The target is a SAP domain-containing protein from Bacillus.

Target sequence: MAENNQSLQTIEQKALRIFEINRQQAAAEEEKALLKNSIKSAMKENKITEHLLPLDGNSDLKISLNERKTKKVDKEELATDLGISTEAAGKKDVLIKKVEEGRLTHDQFLGYLYEETSEQVQVRKVNA

Starting nanobody, numbered sequentially along its chain: EVQLVESGGGLVQAGGSLRLSCVASGITIEKGFIAWYRQPPGNERDWVATIVSSRTQYADSVKGRFTVSRDNAKNTLYLQMNSLEPEDTATYYCWDLFDLIWGQGTLVTVSS

Here is the predicted structure of the unmutated complex.
């Protein structure tokens, strides 16, 4: 009983520490996202796509606003053509079965892809 | 996060053979919808081969010379390339169609 209580207390202490670490990471990611959005707005307003901020004599901080093109799947169109729900068209196991049945080919799948354009701020250390 | 890492590229003489590897993490290759593509210097990416479940498909230009296979225990996709020609010179990529993730590519150079 005492040894089991000690082991449970150790498990609980480690779990609480993981929870605290996860909470700190989430807060940091949220702040970073807010800062990047603020930088993006300022760079767009001033029509700036790149800026170098000196950190010291040997390195700079490179701040860049890049256009990012990403491909997405038109799940609604895919679902309609396969005769399934949009929710089902998002499931890999369902789509694999359609491929196995010969009702979805590589070329057909490519036909449901479309391109989204977004703007992203990057902040990177570079050597001077 | 899904990652694909290609390897096995290099310099080979025409008529030679080479096996490329695509190691996956974050997905199970056995249940993947994966394709090999290649990008010749100065050109667009071209489809080479696809594997999904038990189905394999090949571009006409590589049929009979290239074979795609899997090692599920290593979560790895292979492209066996035989009877290589100078026109096969390209950077070879694997592409996860479901997750829309590309690998970094591996360069294959076929000398005449």

Every structure and outcome here is computed, and none is measured.

What does L100F do in the binder's CDR3, where Leu100 rests against the target's Lys71 and Leu113?

Result: The variant scores below the starting design, which remains the reference. No reliable pose emerges, perhaps because the rigid ring fits less easily than leucine.

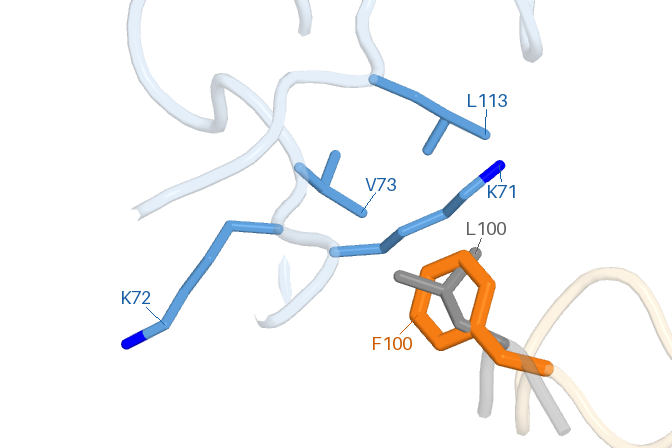
L100F near target Lys71 and Leu113, with the old side chain gray, the new one orange and target residues blue. Dashes in these pictures mark polar contacts in a single prediction; the text follows the consensus of the predictions, so the two can differ.

How does R55E/F98L/L100E fare? Arg55 in CDR2 hydrogen-bonds to the backbone of target Val99 and Glu100. Phe98 in CDR3 lies against target Lys92, Leu95, Ile96 and Phe109, while Leu100 meets target Lys71 and Leu113.

Result: Binding is predicted to weaken, and the pose is uncertain. An acid near target Glu100 or reduced hydrophobic packing could be responsible.

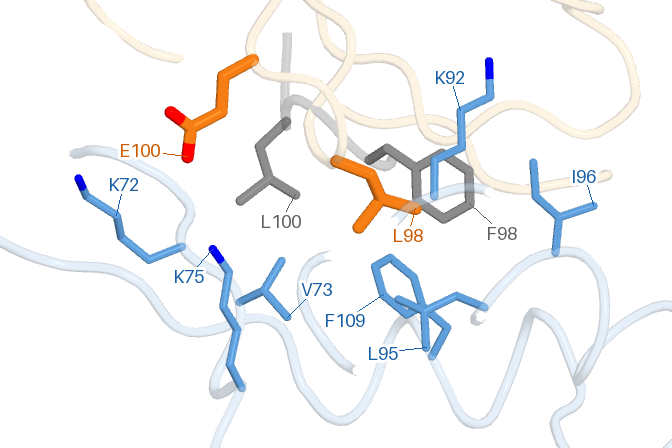
F98L and L100E with target Lys72, Lys92, Leu95, Ile96 and Phe109.

What follows from K31H/R55H/L97F? Lys31 in CDR1 grazes target Ile96, Arg55 bonds to the target backbone, and Leu97 in CDR3 contacts target His106 and Phe109.

Result: This variant scores below the reference and cannot be placed confidently. Histidine may lack arginine's reach, or phenylalanine may crowd its neighbors, but neither edit is isolated.

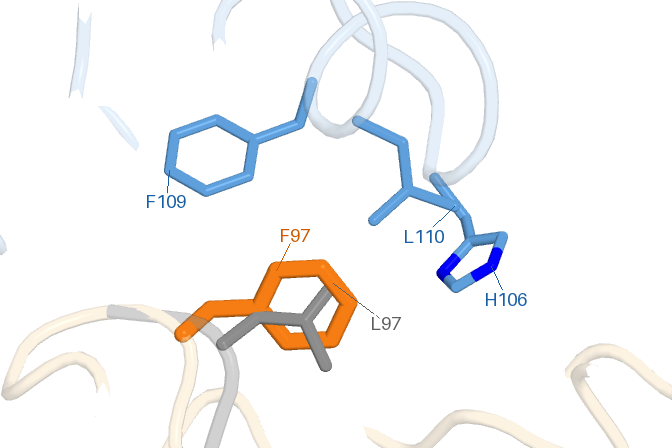
L97F beside target His106, Phe109 and Leu110.

Does Q57E matter, given that Gln57 in CDR2 only brushes target His106?

Result: It scores above the reference and is carried forward. Glu57 lightly touches target Thr105 and His106. An acid may suit the nearby histidine, though such faint contacts do not explain the gain.

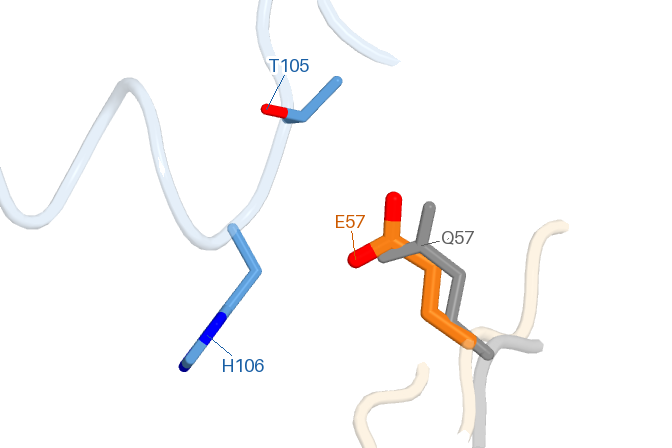
Q57E beside target Thr105 and His106.

What happens with V52I/R55Y/F98L? Val52 in CDR2 meets target Val99, Arg55 lies along target Val99 and Glu100, and Phe98 covers the patch around target Leu95.

Result: The variant scores far below the reference, with no dependable pose. Added bulk in CDR2 and the missing ring at 98 are both plausible causes.

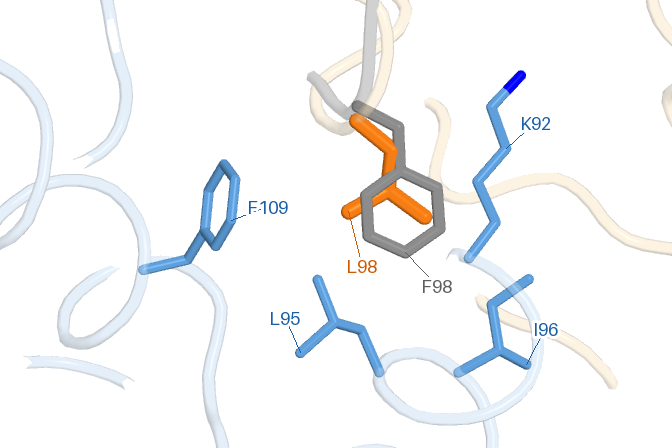
F98L among target Lys92, Leu95, Ile96 and Phe109.

How does S53D fare in CDR2, where Ser53 packs against target Glu100 and hydrogen-bonds to it?

Result: The edit is predicted to weaken binding, and the binder's placement is unclear. Aspartate brings a negative charge beside the target's glutamate, so repulsion is the likely reason.

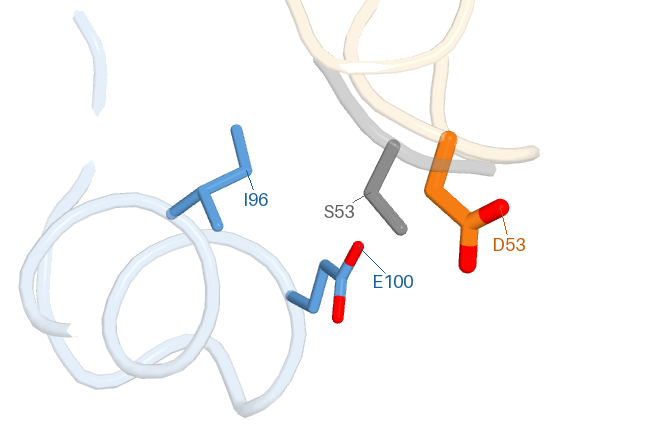
S53D near target Ile96 and Glu100.

What does V52A do to a position that sits against target Val99?

Result: Binding is predicted to strengthen, and this variant becomes the reference. Ala52 still reaches target Val99, although Arg55 loses its packing there. A smaller side chain may let the loop settle more comfortably.

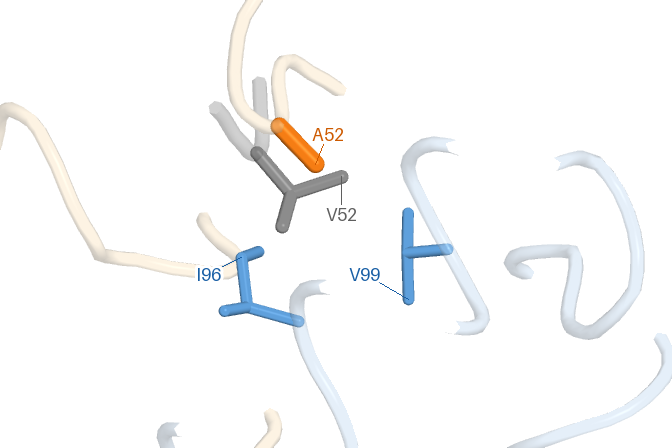
V52A beside target Ile96 and Val99.

What about F98Y, which adds a hydroxyl to the ring lying against target Lys92, Leu95, Ile96 and Phe109?

Result: It scores far below the reference and yields no trustworthy pose. This largely nonpolar site probably offers the hydroxyl neither room nor a hydrogen-bond partner.

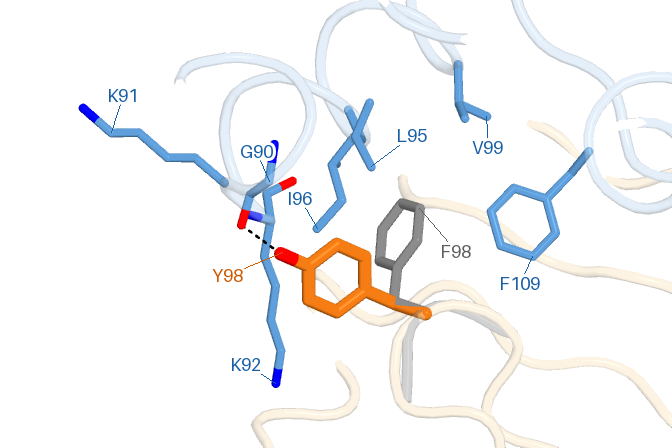
F98Y with target Lys92, Leu95, Ile96, Val99 and Phe109.

Does I34L change anything, when Ile34 in CDR1 has no lasting contact with the target?

Result: The variant scores level with the reference and is not kept. Leu34 makes no steady contact either, so this looks like a neutral swap of similar side chains.

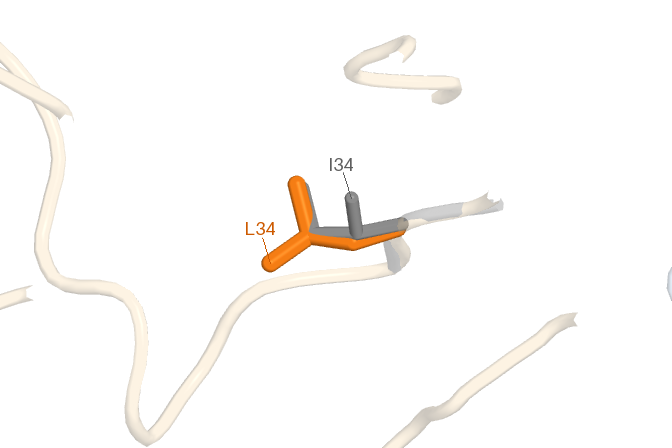
I34L, with no target residue near enough to draw.

What comes of G32A in CDR1, where Gly32 just skims target Ile96?

Result: Predicted binding is about unchanged, and the reference stays. Ala32 also skims target Ile96, while Ala52 loses its packing against target Val99. The extra methyl seems tolerated without adding useful contact.

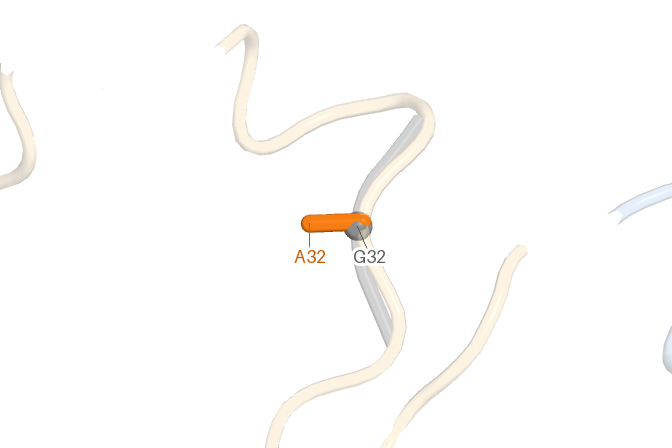
G32A, shown without target residues because none is close enough.

How does K31D/G32S/F33M fare in CDR1? Lys31 and Gly32 graze target Ile96, and Phe33 contacts target Val99, His106 and Phe109.

Result: It scores above the reference, and all three edits are carried forward. Asp31 forms a salt bridge with target Lys92, Ser32 brushes target Lys92 and Ile96, and Met33 lies against target Thr105 and His106. Thr28 gains a backbone hydrogen bond to target Lys92. Ser53 and Arg55 gain packing against target Ile96 and Val99 respectively, while Arg55 loses it with target Glu100 and Leu100 with target Lys71. Reversing the charge near Lys92 may help, but credit belongs to the set.

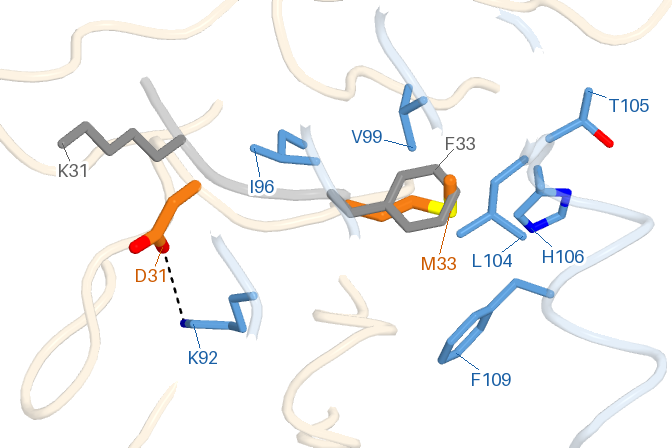
F33M and K31D with target Lys92, Val99, Thr105, His106 and Phe109.

What is the effect of S53G, now that Ser53 touches target Ile96 and hydrogen-bonds to target Glu100?

Result: The variant scores about even, leaving the reference in place. Gly53 makes only faint contact, and the bonds from Thr28 and Asp31 to target Lys92 disappear. Neighboring Ser54 takes over hydrogen bonding to target Glu100, which may compensate.

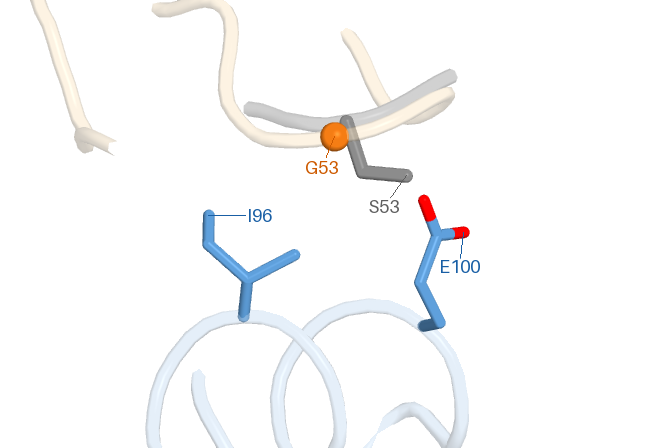
S53G near target Ile96 and Glu100.

How does F98V fare, with Phe98 now touching target Lys92, Leu95, Ile96, Leu104 and Phe109?

Result: Binding is predicted to weaken sharply, and no convincing pose is found. Valine is probably too short to fill the site. Together with the tyrosine variant, this suggests that both size and a nonpolar tip matter.

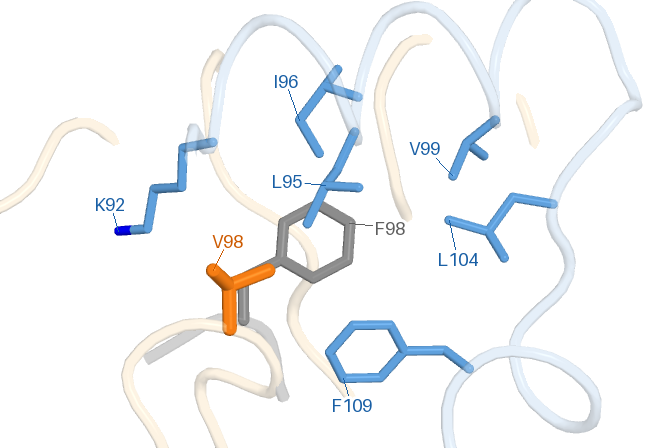
F98V among target Lys92, Leu95, Ile96, Leu104 and Phe109.

What does S53R do in place of the serine that meets target Ile96 and Glu100?

Result: Predicted binding holds roughly steady, and serine stays. Arg53 forms a salt bridge with target Glu100, and Met33 reaches target Val99. Thr28 and Asp31 lose their bonds to target Lys92, so gains and losses may cancel.

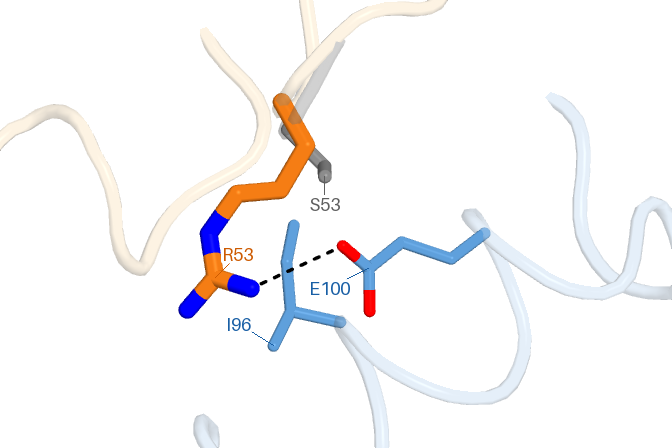
S53R beside target Ile96 and Glu100.

What follows from D31E, which lengthens the acid paired with target Lys92?

Result: It scores on a par with the reference and is not adopted. Glu31 only grazes target Lys92 and Ile96, and both the salt bridge and Thr28's hydrogen bond vanish. Those bonds therefore seem dispensable, though the negative charge may still help.

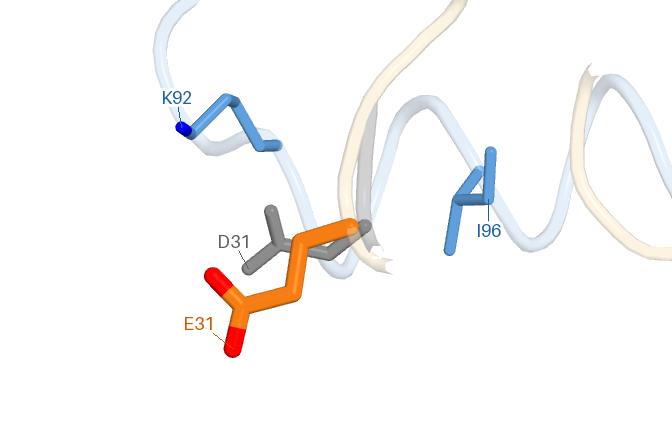
D31E near target Lys92 and Ile96.

Does L97I matter, where Leu97 rests against target His106 and Phe109?

Result: The variant scores below the reference. Ile97 keeps both partners, Met33 reaches target Val99, and Trp47 gains a hydrogen bond to target His106. Thr28 and Asp31 let go of target Lys92, but similar losses were neutral before, so contacts do not fully explain the drop. Branching nearer the backbone may strain the loop.

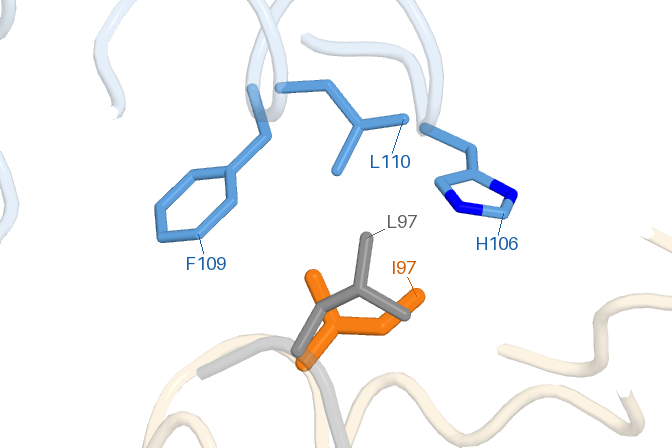
L97I beside target His106, Phe109 and Leu110.

What happens with D31K/S32N/M33F? Asp31 pairs with target Lys92, Ser32 brushes target Lys92 and Ile96, and Met33 contacts target Thr105 and His106.

Result: These edits are predicted to weaken binding. Asn32 hydrogen-bonds to target Lys92 and Phe33 adds contacts with target Val99 and Phe109, but Lys31 merely grazes target Ile96. The salt bridge and Thr28's bond are lost. Restoring a positive charge near Lys92 may be costly, though that edit is not tested alone.

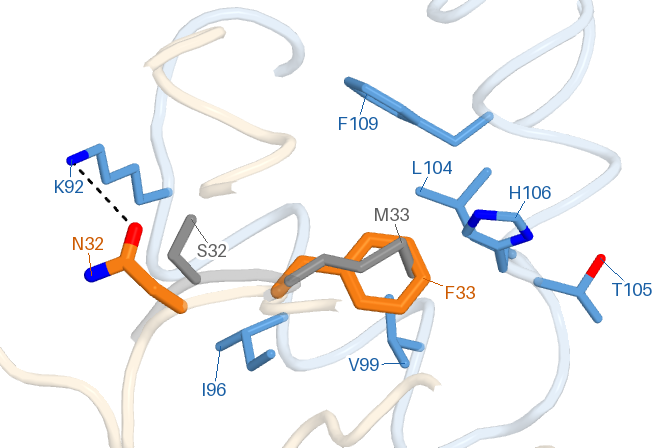
M33F and S32N with target Lys92, Val99, Thr105, His106 and Phe109.

How does S32L/S53W/F98I fare? Ser32 skims target Lys92 and Ile96, Ser53 bonds to target Glu100, and Phe98 occupies the site around target Leu95 and Phe109.

Result: It scores far below the reference, and its pose is unresolved. Losing the ring at 98 is a likely contributor, given the valine variant, although the two bulkier residues could also interfere.

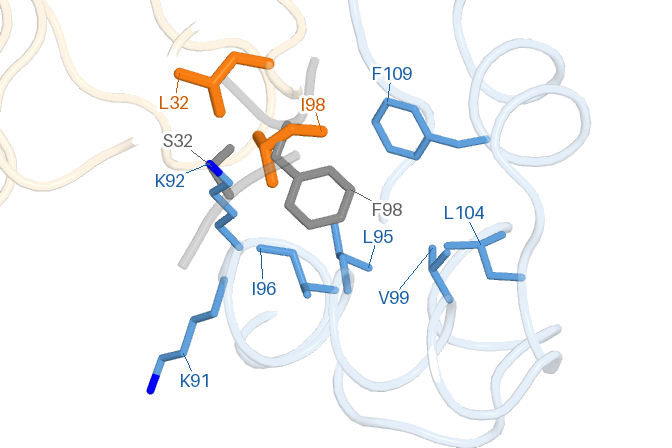
F98I and S32L with target Lys92, Leu95, Ile96, Leu104 and Phe109.

The best design overall is K31D/G32S/F33M/V52A/Q57E. It scores far above the start, with moderate confidence in its predicted interface.

Final sequence: EVQLVESGGGLVQAGGSLRLSCVASGITIEDSMIAWYRQPPGNERDWVATIASSRTEYADSVKGRFTVSRDNAKNTLYLQMNSLEPEDTATYYCWDLFDLIWGQGTLVTVSS

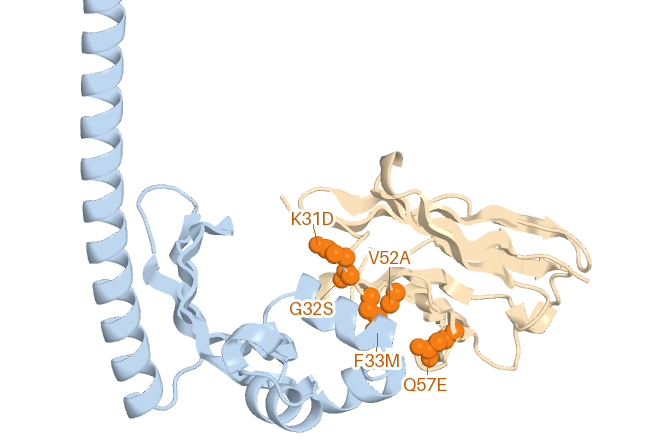
The final complex, with the target pale blue, the binder pale orange and the changed side chains as orange spheres.

The predictions favor a binder that anchors Phe98 against the target's helical patch of Leu95, Ile96 and Phe109, with the loop residue Leu104 alongside. Leucine is preferred at binder positions 97 and 100, the latter joining Trp95 against target Leu113. Framework Tyr37 and Trp47 meet target His106, and Arg55 bonds to the backbone of target Val99 and Glu100, though none of these three is edited alone.

Around this core, the predictions favor a small alanine at 52, glutamate at 57 near target His106, and Asp31, Ser32 and Met33 as a set. Target Lys92 pairs with the binder's Asp31 and Asp99, although glutamate serves about as well at 31. Position 53 accepts serine, glycine or arginine. The edits to avoid are an acid at 53 facing target Glu100, isoleucine at 97, phenylalanine at 100 and, above all, replacing Phe98.